# Nanobody design review: Bacillus subtilis MhqR

A tyrosine beside a histidine, near the end of a helix, was the most distinctive residue of the site examined on MhqR, an HTH-type transcriptional regulator.

Target sequence: MTEKSLKLFIVLSRAYRSINDHMNKHIHKHGLNPTEFAVLELLYHKGDQPLQQIGDKILLASGSITYVVDKLEQKELLIRKASPTDRRVTFAQITEKGIGLLNDIFPDHAAEIDEMISVLSEEEVEMCTEMLKRVGLNAKQFHNK

Starting nanobody: EVQLVESGGGLVQPGGSLTLSCAASGSTISDNMMAWYRQAPGKKRELVAGINSGGSTFYADSVKGRFTISRDNAKNSVYLQMNSLRAEDTAVYYCAVRVYYFDPDSHWGQGTLVTVSS

Backbone model:
Amino acid sequence: MTEKSLKLFIVLSRAYRSINDHMNKHIHKHGLNPTEFAVLELLYHKGDQPLQQIGDKILLASGSITYVVDKLEQKELLIRKASPTDRRVTFAQITEKGIGLLNDIFPDHAAEIDEMISVLSEEEVEMCTEMLKRVGLNAKQFHNK
Amino acid sequence: EVQLVESGGGLVQPGGSLTLSCAASGSTISDNMMAWYRQAPGKKRELVAGINSGGSTFYADSVKGRFTISRDNAKNSVYLQMNSLRAEDTAVYYCAVRVYYFDPDSHWGQGTLVTVSS
């Protein structure tokens, strides 16, 4: 059991890294790094967000989120907005240029993932998803503050 | 679990208009990005329009200026106003909750047929 659990962990870690490295190259072809892409994707799906919530959702320190937002603003992919009720709170809003970029990226992004996963049947994909979800939820229980 | 039911499809002449509706039940969709897709016979499903939870909209180039997506969160519903319809708009139209990194579940309706023919 311990040997099999360690093997599963190693295989999972290597599979994630291989997929992630390829997808990061794909993202870089569109002029983004993975963190910038994650920020834009969040804004694309959820709308305007306070910078702190963006940082919390993508697990960045607040100084790091400011740097990423600066880079995206320089690229005209988002803008900053002050909160009308608390000027210490800054919101990020994706621009039309940012939306257009993601609409160009998403079909190709999904196709790349589908191609890499295609060695599995649909049933195998569903089974693997459920098993990894159970492991991930259990692992979350070990994360105490 | 959210369930999506499309309605409003039918036969319409070129240049005509239709309004598609998507009623959601089982869960509130106000926090979700919603989208309309279409699939013509022999073609792959394509994105037509989307609306994020903040209300921002986006459109495929082929429908810009002719189609308008909207949402009514109080009615748990999404709409697609289709104007200046063309024969190439003939397809089955699907309402969907979009797959998203932080919210990976997706749901589709059964579709509603739109036929544009004289």
């Amino acid at each position: 059991m311990t040997e099999k659990s360690l093997k599963l962990f190693i295989v999972l870690s290597r599979a994630y890294r291989s997929i992630n490295d390829h997808m990061n190259k794909h993202i870089h072809k569109h002029g983004l790094n993975p963190t910038e892409f994650a920020v834009l994707e969040l804004l694309y799906h959820k709308g305007d967000q306070p910078l702190q919530q963006i940082g919390d959702k993508i697990l960045l320190a607040s100084g790091s989120i400011t740097y990423v937002v600066d880079k995206l603003e320089q690229k005209e992919l988002l803008i900053r907005k002050a909160s009308p009720t608390d000027r210490r709170v800054t919101f990020a809003q994706i621009t039309e240029k940012g939306i257009g970029l993601l609409n160009d990226i998403f079909p190709d992004h999904a196709a790349e993932i589908d191609e890499m996963i295609s060695v599995l049947s649909e049933e195998e994909v569903e089974m693997c998803t459920e098993m990894l979800k159970r492991v991930g939820l259990n692992a979350k229980q070990f994360h105490n503050k | 679990e959210v369930q999506l039911v499309e309605s409003g499809g039918g036969l319409v002449q070129p240049g005509g208009s239709l309004t598609l509706s998507c009623a959601a039940s089982g869960s509130t969709i106000s926090d979700n990005m919603m989208a309309w897709y279409r699939q013509a016979p022999g073609k792959k499903r394509e994105l037509v329009a989307g609306i994020n939870s903040g209300g921002s909209t986006f459109y495929a180039d082929s429908v810009k200026g002719r189609f308008t997506i909207s949402r009514d969160n109080a009615k748990n519903s999404v709409y697609l106003q289709m104007n200046s319809l063309r024969a190439e708009d003939t397809a089955v139209y699907y309402c969907a909750v979009r797959v998203y990194y932080f919210d990976p579940d997706s749901h589709w309706g059964q579709g509603t047929l739109v036929t544009v023919s004289s």

All structures and binding effects came from computation rather than experiment. Numbering runs sequentially along each chain, without an antibody scheme. Every mutation was made in the binder, on the current lead. The first lead was the starting nanobody, which had no reliably modelled pose.

1. With Ser53 to Thr, Phe58 to Ser and Tyr101 to Asn, the predicted interface was worse than that of the start. Neither design could be placed reliably, so no contacts explained the effect of these CDR2 and CDR3 changes.

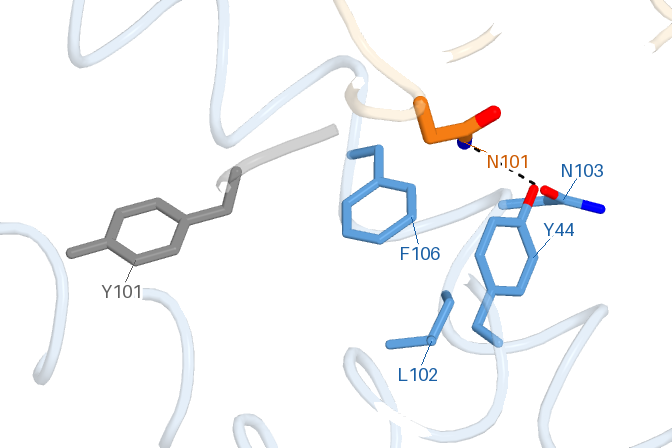
Tyr101 to Asn near target Tyr44 and Phe106, with the old binder laid onto the new pose (old side chain gray, new orange, target blue). The close-ups each come from a single predicted structure, whose polar contacts are dashed; some don't hold up in repeat predictions, and the text doesn't count them.

2. With Met33 to Leu, Tyr101 to Arg and Asp103 to Asn, predicted engagement intensified greatly, and this mutant became the current lead. Leu33 in CDR1 rested against target Tyr44 and His45. In CDR3, Arg101 met target Ala38 and made a salt bridge and a backbone hydrogen bond with target Glu41, while binder Asn103 found no lasting partner. A positive charge plausibly suited the glutamate, but no mutation was tested alone.

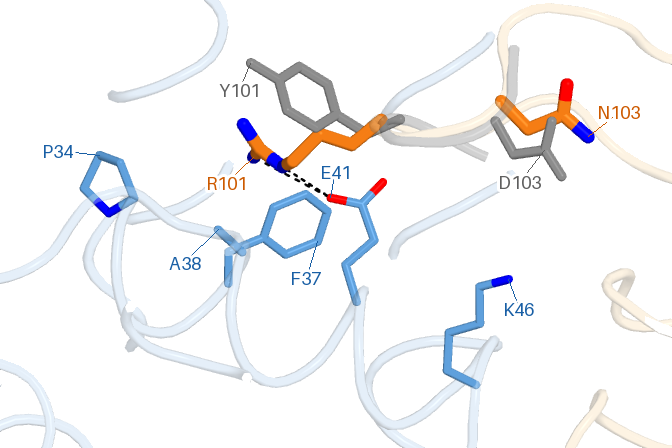
Tyr101 to Arg and Asp103 to Asn, with target Ala38, Glu41 and Lys46.

3. After Leu33 to Met, Ser53 to Ala and Phe102 to Gly, computed affinity seemed about the same, and the lead stood. Methionine covered the same two target rings as leucine. Ala53 lost the hydroxyl's hydrogen bonds but kept a main-chain bond to target His45 and lay against target Lys46. Gly102 gave up contact with target Leu42 and Lys57.

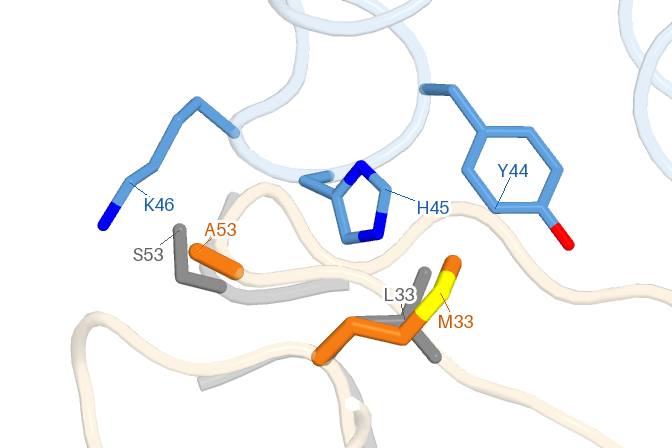
Ser53 to Ala and Leu33 to Met, with target Tyr44, His45 and Lys46.

4. For Phe102 to Gly alone, predicted binding was steady, and the lead was kept. The ring's contacts with target Leu42 and Lys57 appeared dispensable, perhaps because binder Tyr100 took over the packing against that leucine.

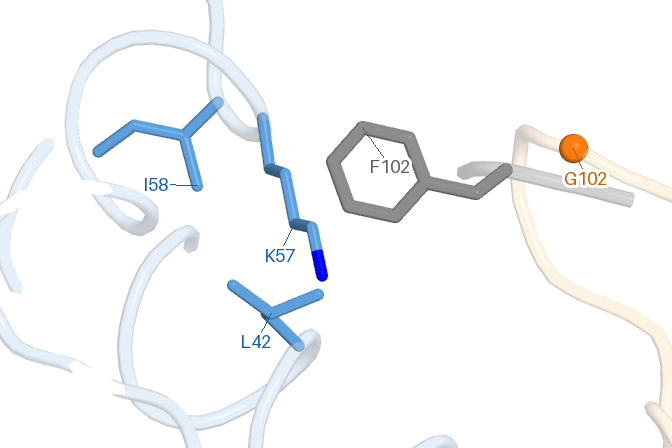
Phe102 to Gly, with target Leu42, Lys57 and Ile58.

5. Judged against the current lead, Ser53 to Ala, Tyr100 to Ser and Arg101 to Tyr left the modelled hold neither firmer nor looser, and were not adopted. Ser100 reached target His45 but not Glu41, which Tyr101 only grazed. New contacts from binder Asn52 and Phe58 may have compensated.

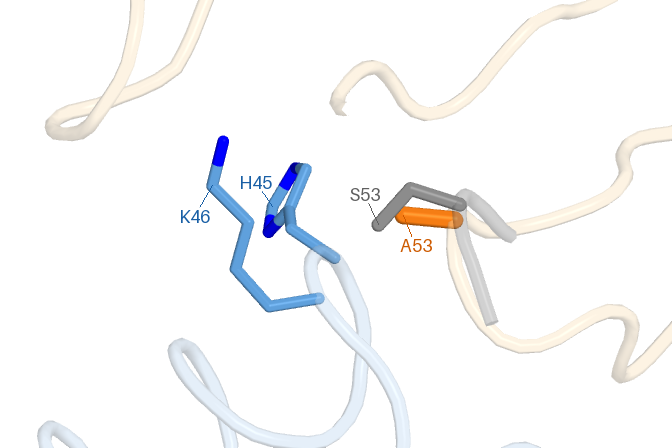
Ser53 to Ala, with target His45 and Lys46.

6. With Tyr100 to Ser, Arg101 to Phe and Asn103 to Ser, the predicted interface was slightly worse. Target Glu41 lost the tyrosine's packing and the salt bridge, though Phe101 kept the backbone bond. Mutant 5 had tolerated similar losses, so these did not fully explain the dip.

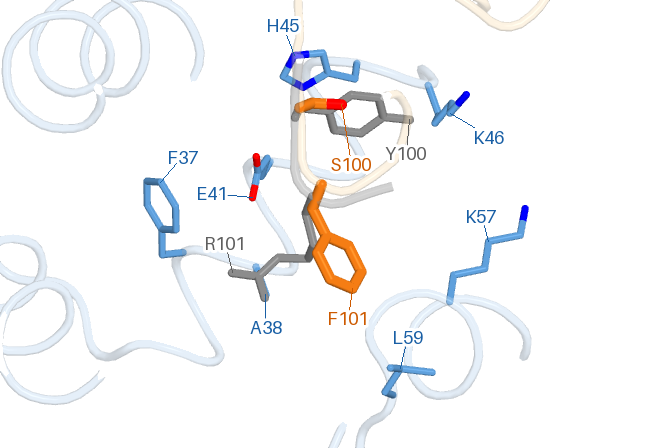
Arg101 to Phe and Tyr100 to Ser, with target Glu41 and His45.

7. With Asn52 to His in CDR2, predicted engagement waned sharply. Asparagine had hydrogen-bonded to the backbone of target Tyr44 and leaned on His45. Histidine lay against target Tyr44 and Ile99 in a shifted pose, and binder Ser53 lost its bonds to target His45. The ring was probably too bulky for this close approach of backbones.

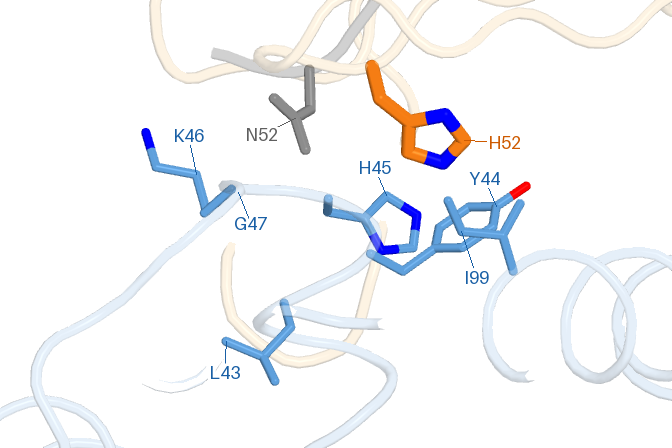
Asn52 to His, with target Tyr44, His45 and Ile99.

8. After Ser53 to Ala, Phe102 to Gly and Pro104 to Gly, computed affinity appeared higher, and all three were carried forward. Ala53 again lay against target Lys46, and binder Tyr100 added target Leu42 and Lys46, although Arg101 lost its salt bridge. The glycines hardly met the target but may have let CDR3 settle differently. Only Pro104 to Gly was previously untried, but it was not isolated.

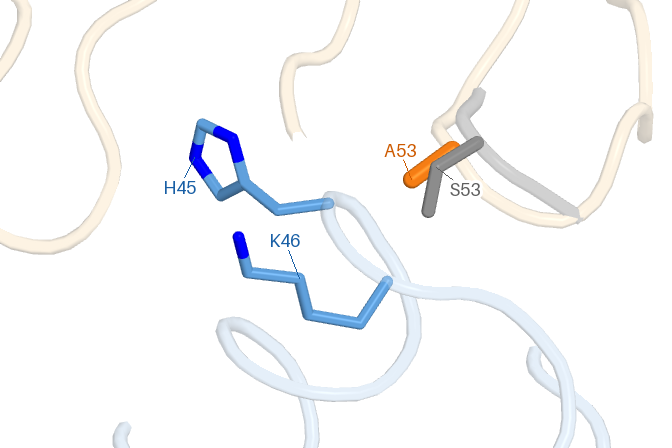
Ser53 to Ala, with target His45 and Lys46.

9. For Val99 to Ala, Arg101 to Tyr and Gly104 to Leu, predicted binding was much lower. Ala99, like valine, only brushed target His45. Leu104 reached target Lys133, but Tyr101 lost the backbone bond to target Glu41, and binder Tyr100 left target Leu42. A less favorable CDR3 shape was one possible cause.

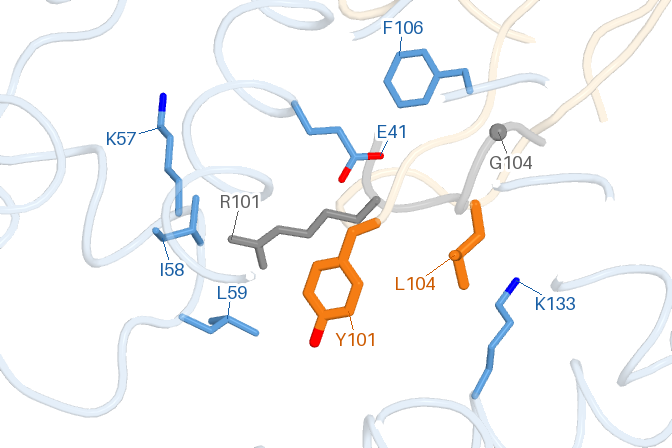
Arg101 to Tyr and Gly104 to Leu, with target Glu41, Leu59 and Lys133.

10. Leu33 to Val left the modelled hold about as firm as that of the current lead, which was retained. The shorter branched side chain still reached target Tyr44 and His45, suggesting some latitude in hydrophobic shape here.

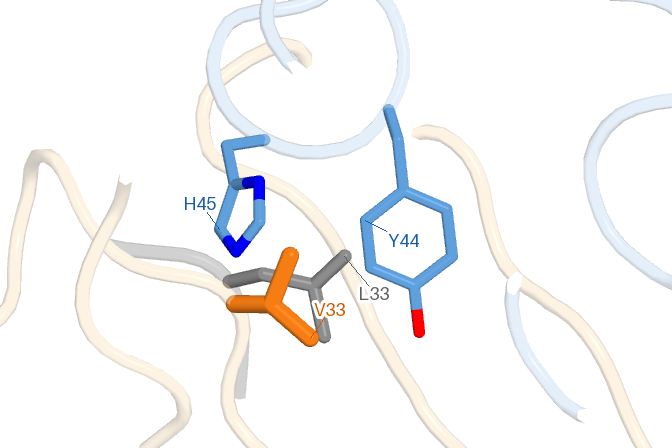
Leu33 to Val, with target Tyr44 and His45.

11. With Asp31 to Glu, Leu33 to Trp and Arg98 to Leu, the predicted interface was worse. Glu31 added a salt bridge to target Lys46, and Trp33 hydrogen-bonded to target Tyr44. That tyrosine, however, lost its bond from binder Arg98 and its packing with binder Phe58. The large indole may have displaced better arranged partners.

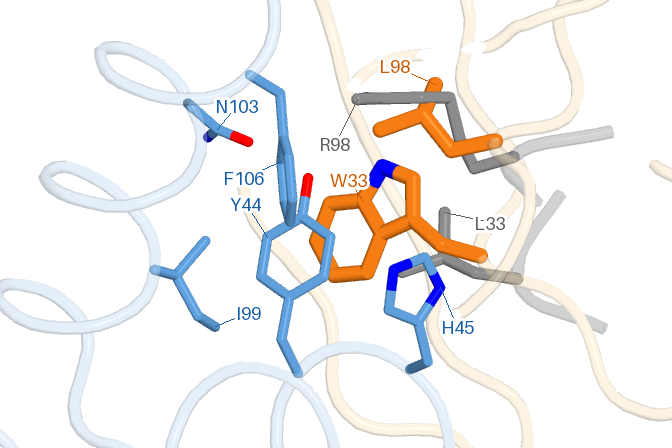
Leu33 to Trp and Arg98 to Leu, with target Tyr44, Ile99 and Phe106.

12. With Asp105 to Phe in CDR3, predicted engagement intensified, giving a new lead. Neither residue made lasting contact with the target, so contacts did not explain the gain. Exchanging a charge for a ring may have influenced the loop indirectly.

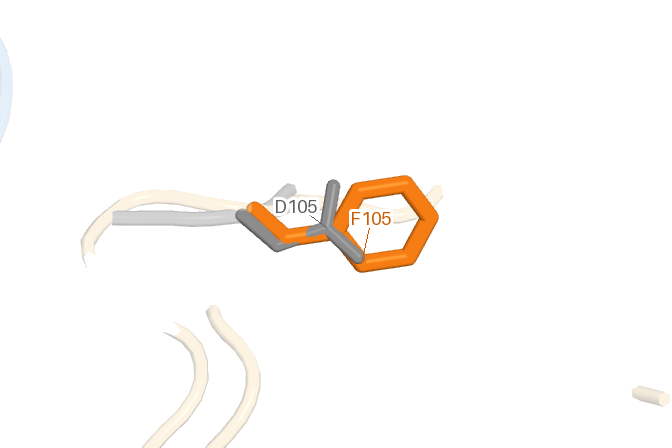
Asp105 to Phe, with no target residue near enough to draw.

13. After Phe58 to Trp, Val99 to Tyr and Asn103 to Ser, computed affinity seemed unchanged, and the lead stayed. Trp58 preserved the aromatic packing on target Tyr44 and Ile99, and binder Tyr99 remained peripheral. Ser103 traded contacts with target His109 and Ile113 for a main-chain bond to target Ala110.

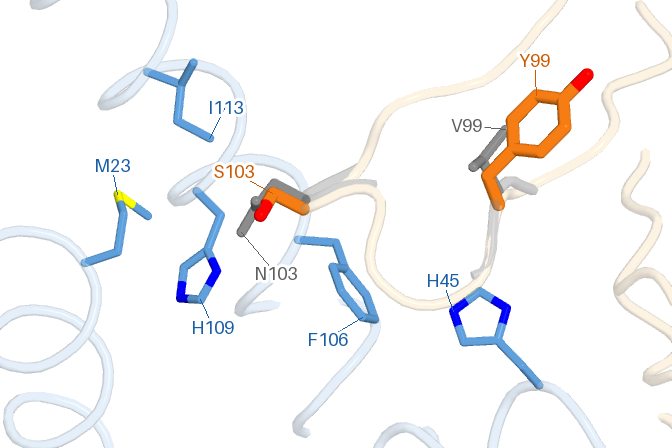
Asn103 to Ser and Val99 to Tyr, with target His45, His109 and Ile113.

14. For Leu33 to Ala, Tyr100 to Leu and Asn103 to Ser, predicted binding was far lower, and the pose moved. Tyr100 had spanned target Glu41, Leu42, His45 and Lys46, whereas leucine held none of them, and Ala33 fell short of target Tyr44. Since mutant 13 had tolerated Ser103, the lost packing was the likelier cause.

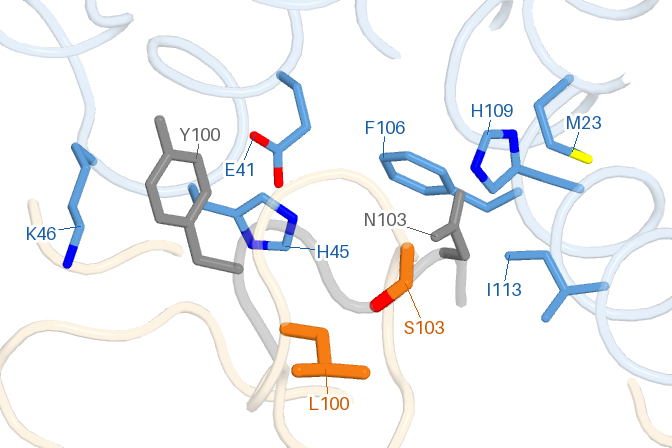
Asn103 to Ser and Tyr100 to Leu, with target Glu41, His45 and His109.

15. Judged against the current lead, Leu33 to Val, Gly54 to Glu and Arg101 to Thr gave a far looser modelled hold, with no dependable pose. In the lead, Gly54 and Arg101 had made backbone bonds to target Lys46 and Glu41, respectively. Val33 had been tolerated alone, so suspicion fell on the other two mutations.

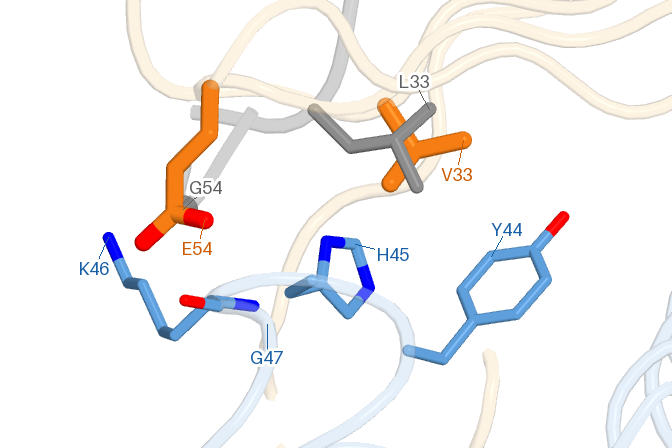
Leu33 to Val and Gly54 to Glu, with target Tyr44 through Gly47.

16. With Asn52 to Thr, Gly54 to Thr and Arg101 to Lys, the predicted interface was worse. Thr52 touched target Gly47 but lacked the amide's bonds to the backbone of target Leu43 and Tyr44, a plausible cost. Thr54 still bonded to target Lys46, and Lys101 to target Glu41.

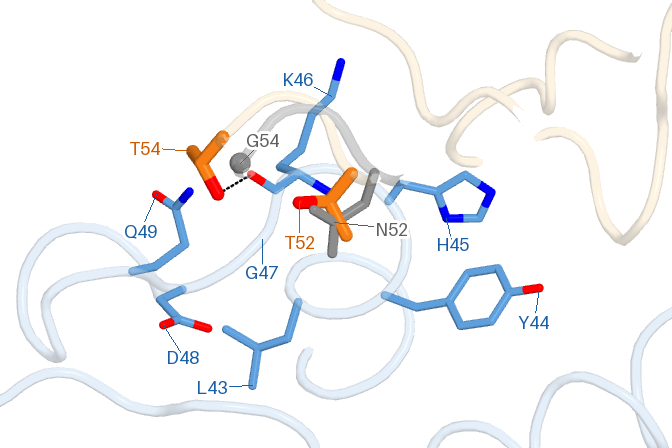
Asn52 to Thr and Gly54 to Thr, with target Leu43 through Gln49.

17. With Val99 to Thr, Tyr100 to His and Asn103 to Val, predicted engagement waned steeply. His100 kept none of the tyrosine's packing, and Val103 retained target Ile113 without the hydrogen bond to His109. As in mutant 14, binder Arg98 turned to target Glu41 while Arg101 let go, suggesting a rearranged CDR3.

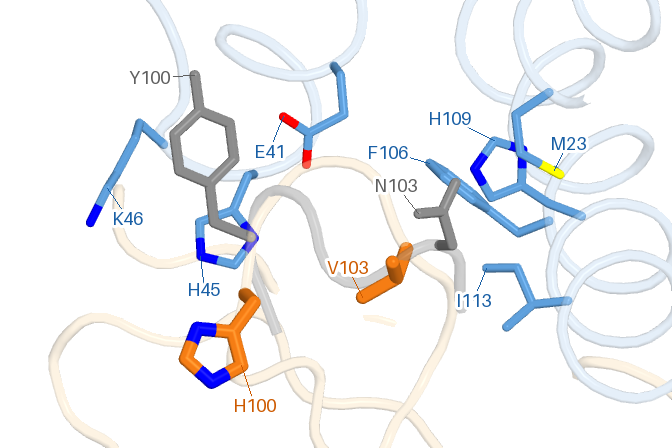
Asn103 to Val and Tyr100 to His, with target Glu41, His109 and Ile113.

18. After Phe58 to Tyr, Arg98 to Thr and Arg101 to Thr, computed affinity appeared far lower. No trustworthy pose remained to show why. The mutations altered two partners of target Tyr44 and one of target Glu41, and removed two positive charges.

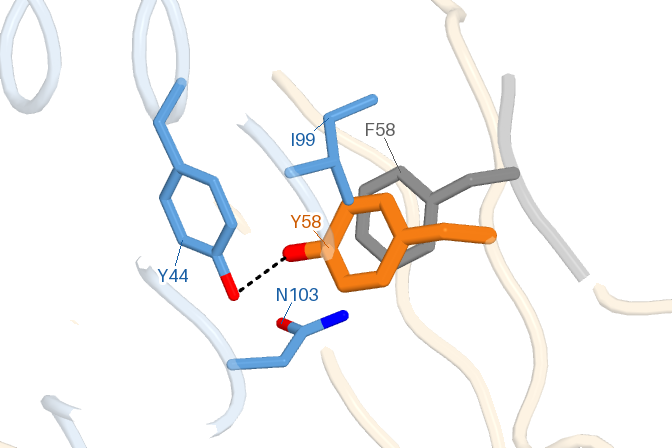
Phe58 to Tyr, with target Tyr44, Ile99 and Asn103.

19. For Leu33 to Tyr, Phe58 to Leu and Tyr100 to Asn, predicted binding was much lower, and the binder's placement became uncertain. All three original side chains had lain against target Tyr44 or His45, so reshaping them together probably spoiled the fit around those rings.

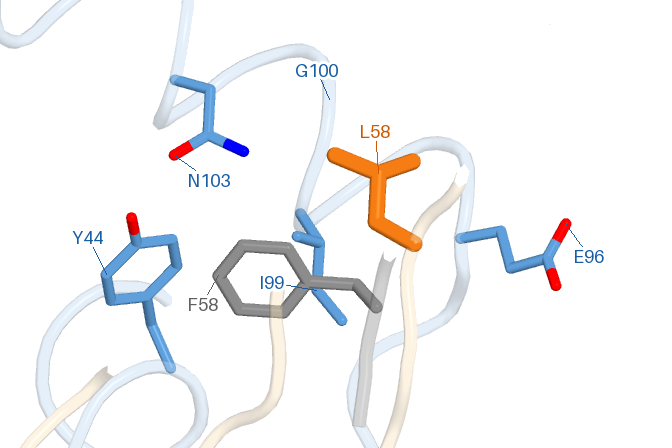
Phe58 to Leu, with target Tyr44, Glu96 and Ile99.

The best design overall was mutant 12, predicted to bind far better than the start. It carried Met33 to Leu, Ser53 to Ala, Tyr101 to Arg, Phe102 to Gly, Asp103 to Asn, Pro104 to Gly and Asp105 to Phe.

Final sequence: EVQLVESGGGLVQPGGSLTLSCAASGSTISDNLMAWYRQAPGKKRELVAGINAGGSTFYADSVKGRFTISRDNAKNSVYLQMNSLRAEDTAVYYCAVRVYRGNGFSHWGQGTLVTVSS

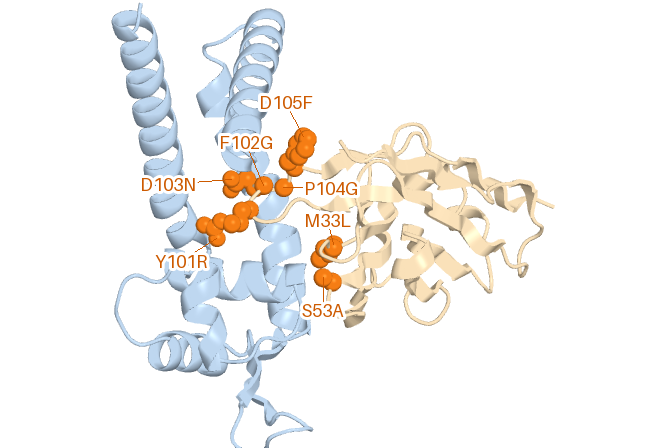
The final complex, with the target pale blue, the binder pale orange and side chains that differ from the start as orange spheres.

The predictions favored a binder that enclosed target Tyr44 and His45 and hydrogen-bonded to the backbone at the end of their helix. On the binder, that meant a medium hydrophobic residue at 33, Phe or Trp at 58, Arg98 bonding to the tyrosine, and a compact CDR2 with Asn52, Ala or Ser at 53, and Gly54. The binder's framework added salt bridges from Glu1 to target Lys133 and from Lys64 to target Glu96.

In CDR3, they favored Tyr100 lying across the helix, a backbone bond from Arg101 to target Glu41, Asn103 reaching target His109, glycines at 102 and 104, and Phe105. An earlier lead tolerated Ser100, but once the glycines were present, every mutant lacking Tyr100 fared far worse. The clearest thing to avoid was histidine at 52. Alanine or aromatics at 33, side chains at 54, loss of Arg98 and threonine at 101 were also disfavored, though only ever tested alongside other mutations.